# Minibinder design against a DUF1963 protein from Listeria riparia

A site rich in β-strands poses a double chemical problem: backbone groups need hydrogen-bond partners, while the oily and charged side chains between them need compatible neighbours. Here that site belongs to a DUF1963 domain-containing protein from Listeria riparia.

Target sequence: MPDLADFPTTGLLAFYVDYFDDLTGLDFDNQTKQNGFRVLYFETMDAVSYSEEEQDAFFETMNGEFYPVVRGVYRLRGEMTKQVILEESYDFERAYGGTFYDVTDKWTNEDSKKFDRLYELVSSSNQLGGTPFFTQIDPRIGKETAHHDTLLFQLDSGDEIMWGDMGVGNFFIHREDLKQRDFTNVMYNWDCY

Starting binder: MAEAESMKRRIDERYDADDPTDDDGILDMIKRQLAFRRFLLAAFPLDSSEAFLVDYDDDDDDD

A model of the two together, with the target as the first chain:
């Protein structure tokens, strides 16, 4: 099974969000500026660590309400799989050569039946790579962030994970930045119902 | 229709109840190496298929 194309195959990739912010670090005016979120890539696990005392000192200065996304700590098993592109998104437009509605309007009855069967089986998932799910429209369409063409990480609501009202969080990167291991311009978005 | 596909790494499955959830120090090491452990959402050791999701306030134990 192939690795995810252009993703690093060693090191540590870590995602941070601002739990003190009631939008969890989302900045609608500049979704790539990492003030309310951070994506860090460590090439080795021997990076500088903070002592427990240093970390506690940082957190002792934090006041206000917490707005958690995840409750608890989970170790999860990854599984490489194929994802059929069926959701309205910029990824759909690139893959099929037209907007969701223009493409689907041309479908025969058999195409529509196939879509219905496949769509019953599709659910969003927690994932690296693949293509995104949105509860609203894809925030990249019609914006300069259309260049953030690669889904880095998606975290969907469920069980002990909650983005607002059953929403989904997404991190996007430009493919060339990914190849360069440059995570300083990642785009962060979440939406909900 | 000729459907298009993409590859993904799905990370929905938790380790079984018979597996220790105590990754024994990998998670502790990851938390110690990251600047703000309470802001950490997720971490991916990329030489494995594992992922960690983290609560903002789960690393302190007051017993």
């Amino acid at each position: 099974m192939p690795d995810l194309a252009d993703f690093p195959t060693t090191g540590l990739l870590a995602f941070y969000v601002d739990y003190f912010d009631d939008l969890t670090g989302l900045d609608f005016d500049n979704q790539t500026k990492q003030n309310g979120f951070r994506v860090l890539y460590f090439e080795t696990m021997d990076a500088v660590s903070y002592s427990e005392e240093e970390q506690d000192a940082f957190f002792e200065t934090m006041n206000g309400e917490f707005y958690p996304v995840v409750r608890g700590v989970y170790r999860l098993r990854g599984e490489m799989t194929k994802q059929v592109i069926l959701e309205e998104s910029y990824d759909f437009e690139r893959a099929y050569g037209g907007t969701f509605y223009d493409v689907t309007d041309k479908w025969t009855n058999e195409d529509s039946k196939k879509f219905d069967r496949l769509y019953e089986l599709v659910s969003s998932s927690n994932q690296l790579g693949g293509t995104p799910f949105f509860t609203q429209i894809d925030p990249r369409i019609g914006k300069e962030t259309a260049h953030h063409d690669t889904l880095l990480f998606q975290l969907d609501s469920g069980d002990e994970i909650m983005w607002g009202d059953m929403g989904v969080g997404n991190f996007f990167i430009h493919r060339e930045d990914l190849k360069q291991r440059d995570f300083t311009n990642v785009m962060y978005n979440w939406d909900c119902y | 229709m000729a459907e298009a596909e993409s590859m993904k790494r799905r990370i929905d499955e938790r380790y079984d109840a018979d597996d220790p959830t105590d990754d024994d120090g990998i998670l502790d090491m990851i938390k110690r190496q990251l600047a703000f452990r309470r802001f950490l959402l997720a971490a991916f050791p990329l030489d494995s298929s594992e992922a960690f999701l983290v609560d903002y306030d789960d690393d302190d134990d007051d017993d």

Every structure is modelled, and every binding outcome is a prediction drawn from the modelled interface, not a measurement. Each trial alters the reference, the best design so far. Swapped residues are the binder's, and the partners they touch are the target's.

Trial 1. Arg14Ile, Phe44Met and Asp55Ile replace residues touching, respectively, target Tyr74, the Phe15/Leu128/Phe153 cluster and Arg71. With these swaps, the binder is predicted to bind about equally well, and the reference stays. Ile14 and Met44 keep their predecessors' partners, suggesting that the cluster accepts a flexible hydrophobic side chain.

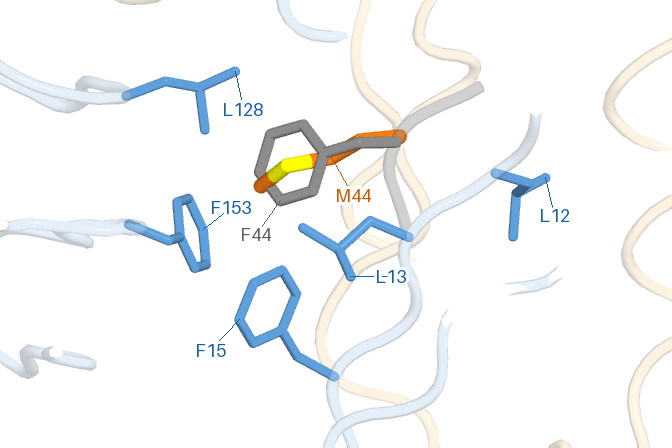
Phe44Met beside target Phe15, Leu128 and Phe153, with the old side chain gray, the new orange and target residues blue. The close-ups each come from a single predicted structure, whose polar contacts are dashed; the text goes by what most predictions agree on, which may be fewer bonds.

Trial 2. Ser6Ile, Ile11Phe and Met29Ile alter residues resting on Gly130, Asn126 and Met45. Predicted affinity comes out about even with the reference, which is retained. Ile6 adds Ile85 and Phe11 reaches Leu76 and Leu128, but the extra packing brings no evident benefit.

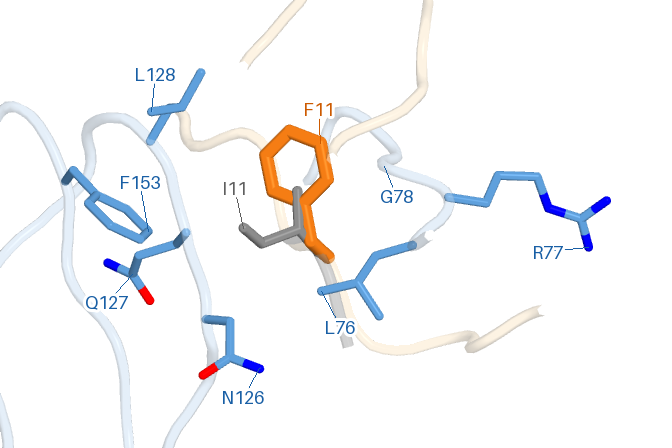
Ile11Phe near target Leu76, Asn126 and Leu128.

Trial 3. Glu3Tyr replaces a salt-bridge partner of Lys114, Ala43Val a residue grazing Leu12, and Phe52His a ring lying against Arg75. The model expects binding to fall. Tyr3 meets Gln83 and Val84, Val43 meets Leu12, and His52 stays on Arg75. The lost charge pair or the more polar ring may contribute.

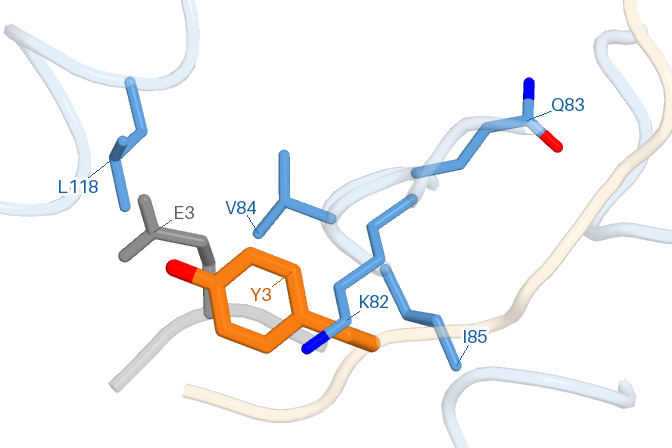
Glu3Tyr near target Gln83 and Val84, with the old binder overlaid on the new pose.

Trial 4. Leu40Ala, Phe44Asn, Ser49Ala and Phe52Met change contacts with Tyr16, the Phe15 cluster, Gly78 and Arg75. If they are made, the binder is predicted to bind far worse. No reliable pose emerges. An amide plausibly suits the oily cluster less than phenylalanine or methionine does, although its effect is not isolated.

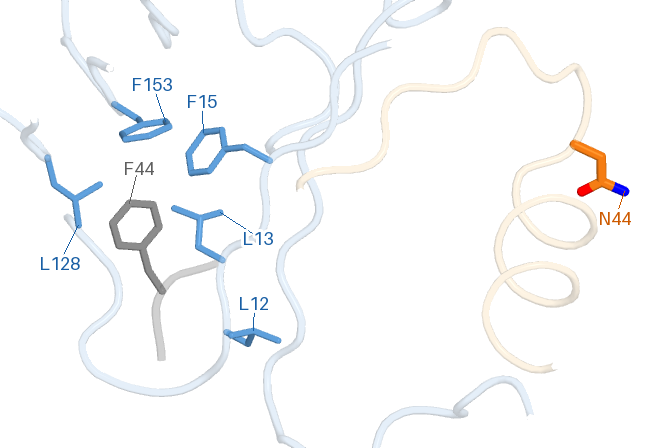
Phe44Asn overlaid on the earlier pose, near target Phe15, Leu128 and Phe153.

Trial 5. Leu41Gln replaces a leucine nestled among Val17, Leu155, Trp163 and Phe171; Ala43Gly and Phe52Leu alter a marginal contact and the ring on Arg75. Computed affinity comes out behind the reference. The pose is uncertain, but burying a polar group and loosening a strand with glycine could both be costly.

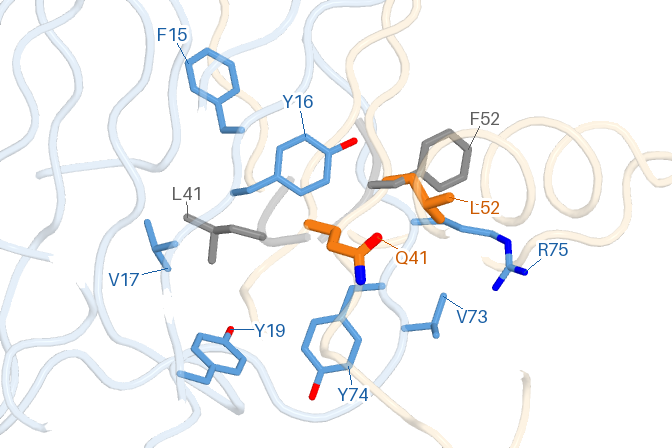
Leu41Gln and Phe52Leu near target Phe15, Val17 and Arg75.

Trial 6. Arg32Val and Asp47Leu change residues that only skim the target, while Leu40Ile and Phe52Trp change those on Tyr16 and Arg75. Binding is expected to fall sharply. The model cannot place this variant with confidence, so contacts offer no explanation.

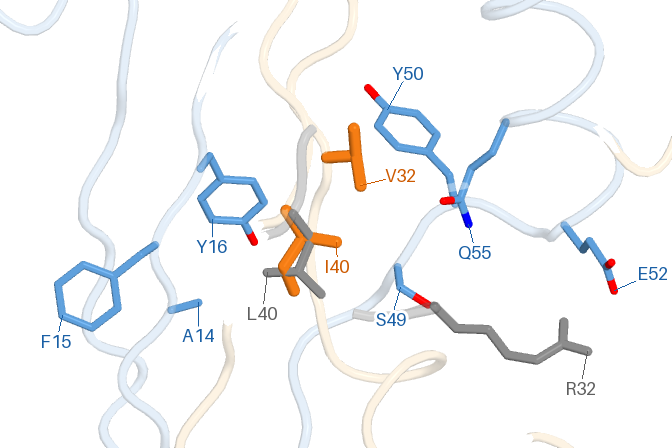
Leu40Ile and Arg32Val near target Tyr16, Tyr50 and Gln55.

Trial 7. Glu5Asp, Met29Phe and Phe39Val alter a salt bridge to Lys82, a contact with Met45, and packing against Tyr16, Phe20, Phe59 and Met62. With them, the binder is predicted to bind better and becomes the reference. Phe29 spreads across Leu12, Phe42, Met45 and Ala47. Val39 keeps its backbone bond to Val17 and meets Tyr19, while Asp5 makes little contact. Broader hydrophobic coverage by Phe29 may outweigh the losses.

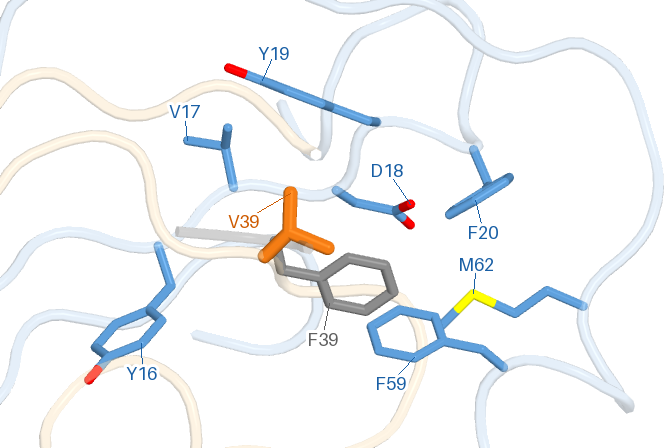
Phe39Val near target Val17, Tyr19, Phe20 and Phe59.

Trial 8. Ala4Val, Gln33Asn and Phe52Tyr replace residues that pair with Ile85, hydrogen-bond to target Ser49 and lean on Arg75. Predicted affinity comes out far behind the reference. Val4 pairs with Gln83 instead, suggesting that the binder's first strand slips. Tyr52 remains on Arg75, while Asn33, perhaps too short, loses the serine hydrogen bond.

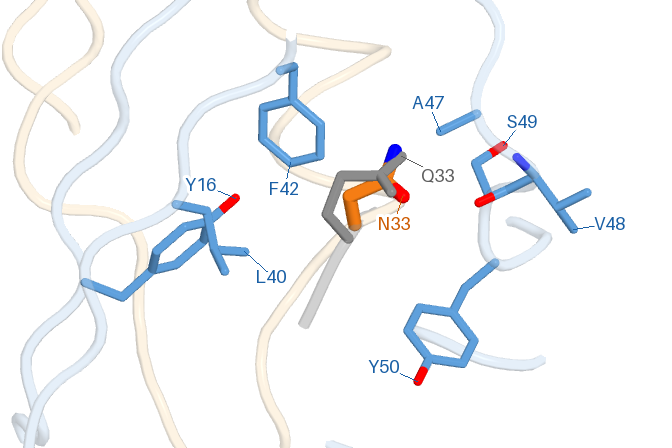
Gln33Asn near target Tyr16, Phe42 and Ser49.

Trial 9. Arg10Met and Glu13Gln change residues backbone-paired with Glu79 and Arg77, and Ala35Val changes one touching Tyr50 and Phe58. The model expects binding to drop. Met10 and Gln13 pair with Arg77 and Arg75, a two-residue shift, and Val35 adds Gln55. Lost bonds between the binder's N-terminal end and target Asp111 and Lys114 may contribute.

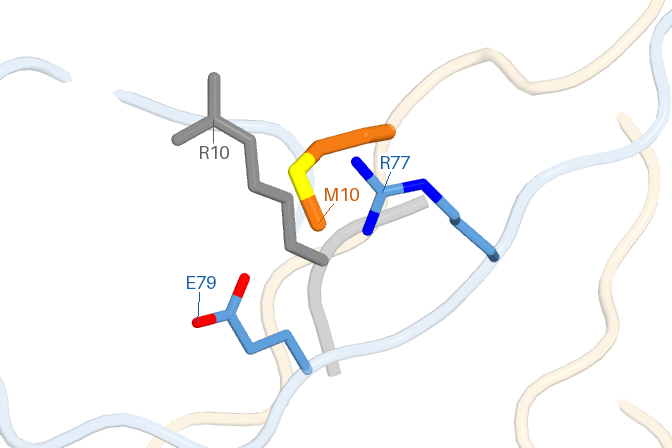
Arg10Met near target Arg77 and Glu79, with the old binder overlaid on the new pose.

Trial 10. Asp12Asn, Arg37Val and Tyr56Trp alter hydrogen bonds to Asn126, a salt bridge to Asp18, and packing among Tyr19, Phe20, Phe59 and Phe66. So changed, the binder is predicted to bind far worse. Without a dependable pose, crowding of the aromatic patch by tryptophan is only a conjecture.

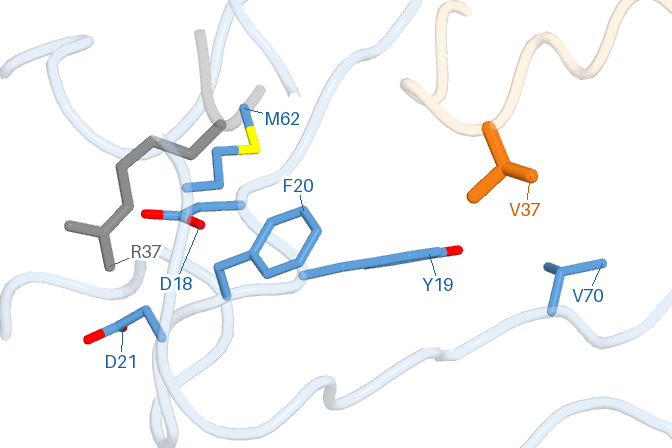
Arg37Val overlaid on the earlier pose, near target Asp18, Phe20 and Met62.

Trial 11. Met7Gln, Tyr15Asp and Tyr56Met replace residues lying along Met80 to Lys82, along Arg75 to Arg77, and in the aromatic patch. Modelled affinity trails the reference. Gln7 packs only against Met80, Asp15 has no lasting contact, and Met56 loses Tyr19. Reduced packing is the likely cost.

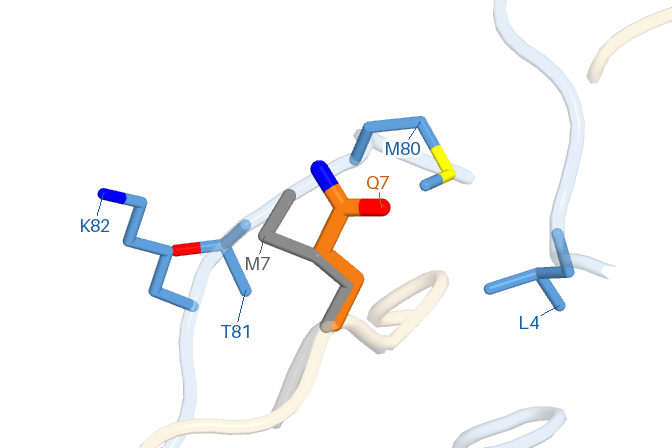
Met7Gln near target Met80, Thr81 and Lys82.

Trial 12. Ser6Ala, Arg9Tyr and Leu34Ala change residues paired with Gln83, paired with Leu128, and resting on target Tyr16, Arg38 and Leu40. The model expects binding to rise, making this the reference. Ala6 now pairs with Thr81, Tyr9 pairs with Asn126 while covering Leu76 and Leu128, and Ala34 retains Tyr16. The strand shift resembles that in trial 9, so the gain may lie in how the new side chains fit it.

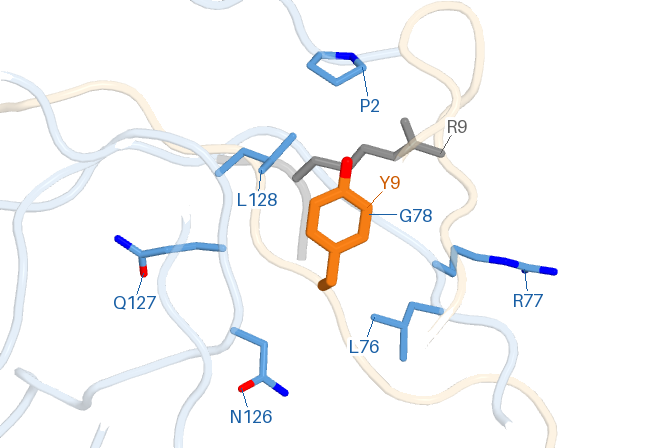
Arg9Tyr near target Leu76, Asn126 and Leu128, with the old binder overlaid on the new pose.

Trial 13. Phe29Ile, Gln33Met and Ala42Tyr alter the ring spanning Leu12 and Met45, the hydrogen bond to target Ser49, and a contact with Phe153. With these swaps, the binder is predicted to bind far worse. Ile29 retains only Met45, and Met33 loses the serine bond. Tyr42 adds Leu76 and Leu155, apparently without compensating.

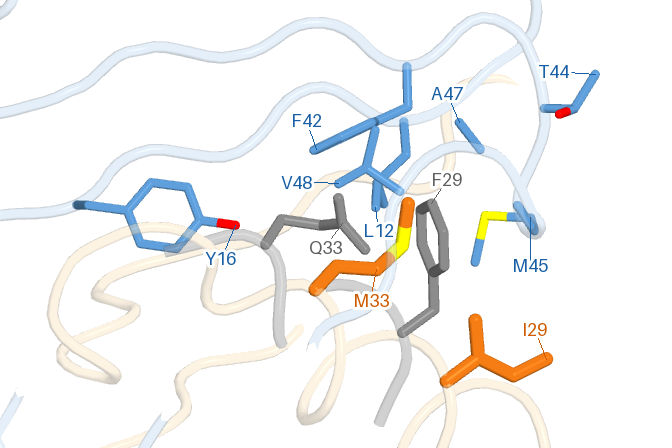
Gln33Met and Phe29Ile near target Leu12, Phe42 and Met45.

Trial 14. Met1Val replaces a side chain reaching Leu86, Tyr96, Trp107 and Phe115, Phe29Thr the ring over Leu12 and Met45, and Val54Ile a peripheral residue. Computed affinity comes out far behind the reference. Val1 keeps only Val84 and Leu118, while Thr29 and Ile54 scarcely engage. The shorter side chains at 1 and 29 probably leave oily surface uncovered.

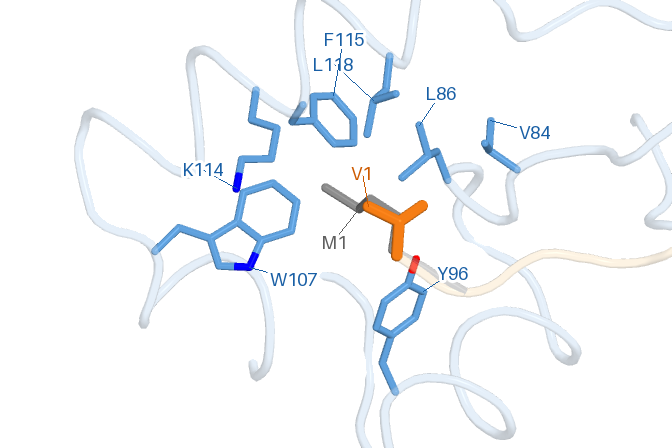
Met1Val near target Val84, Trp107, Phe115 and Leu118.

Trial 15. Ala2Pro and Ser49Pro change loop residues paired with Ile85 and Gly78; Asp12Glu and Arg37Gly change salt-bridge partners of Arg77 and Asp18. Binding is expected to rise, and the variant becomes the reference. Both prolines keep those pairings, with Pro2 adding Ala95 and Pro49 adding Arg77. Glu12 bridges to Arg75, while Gly37 hardly touches the target. Stiffer loops at the prolines may offset the lost Asp18 bridge.

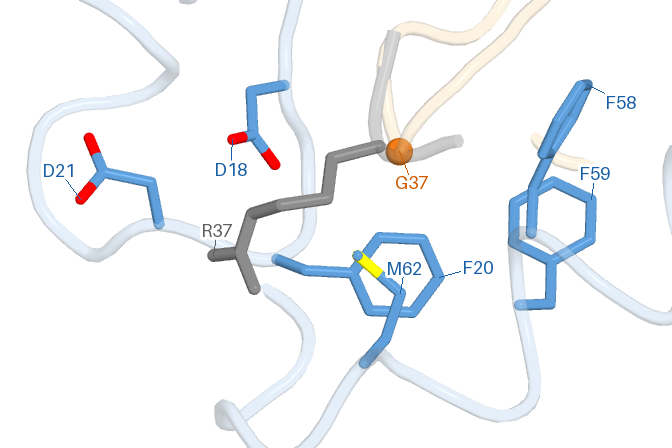
Arg37Gly near target Asp18, Phe20 and Met62.

Trial 16. Phe36Ile, Leu46Ala and Leu53Met replace residues on Phe58, Leu13 and Leu155, while Arg38Asp reverses a charge beside the target's own Arg38. The resulting binder is predicted to bind worse. Asp38 gains a salt bridge to that arginine and Ile36 keeps Phe58, but Ala46 loses Leu13 and Met53 loses Leu155. Hydrophobic packing may matter more here than charge matching.

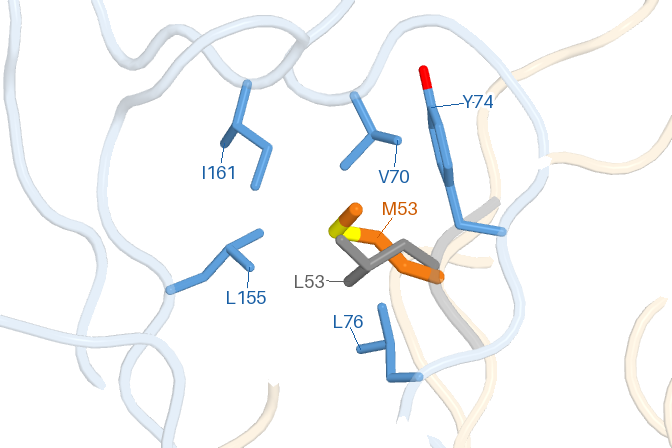
Leu53Met near target Val70, Tyr74, Leu76 and Leu155.

Trial 17. Leu40Tyr, Phe44Trp and Ala51Phe enlarge residues touching Tyr16, the Phe15 cluster and Leu76. Predicted affinity comes out behind the reference. Phe51 gains Phe153, but Tyr40 leaves Tyr16, and Trp44 loses Phe15, Phe153 and its backbone bond to Leu13. The larger rings probably exceed the available space.

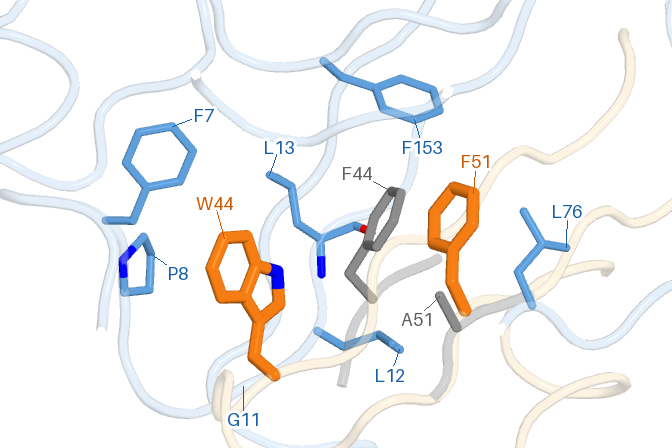
Phe44Trp and Ala51Phe near target Leu13, Leu76 and Phe153, with the old binder overlaid on the new pose.

The best design overall comes from trial 15 and is predicted to bind far better than the start, with a confidently modelled interface. It carries Ala2Pro, Glu5Asp, Ser6Ala, Arg9Tyr, Asp12Glu, Met29Phe, Leu34Ala, Arg37Gly, Phe39Val and Ser49Pro.

Final binder: MPEADAMKYRIEERYDADDPTDDDGILDFIKRQAAFGRVLLAAFPLDSPEAFLVDYDDDDDDD

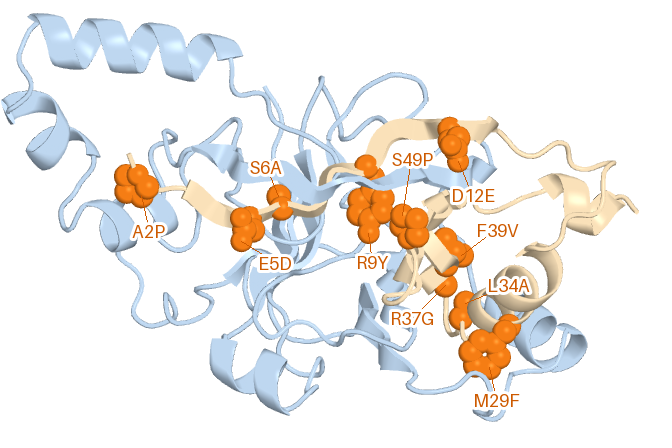
The final complex, with the target pale blue, the binder pale orange and side chains that differ from the start as orange spheres.

Because swaps come in groups, preferences at single positions remain inferences. The predictions favor a binder that pairs its backbone with the target's strands and covers the adjoining hydrophobic surface. On the binder, that means a long methionine at 1, aromatic rings at 9, 15, 29 and 56, leucines at 41, 46 and 53, and phenylalanine or methionine at 44. They also favor an acid at 12 near target Arg75 and Arg77, glutamine at 33 for target Ser49, and loop prolines at 2 and 49.

The predictions discourage polar side chains at binder positions 41 and 44, tryptophan at 44, and shorter residues at 1 and 29. Binder Leu40 and Phe52 seem best kept, since every variant replacing either is predicted to bind worse. A new salt bridge or a bulkier ring appears a poor trade when existing hydrophobic packing is lost.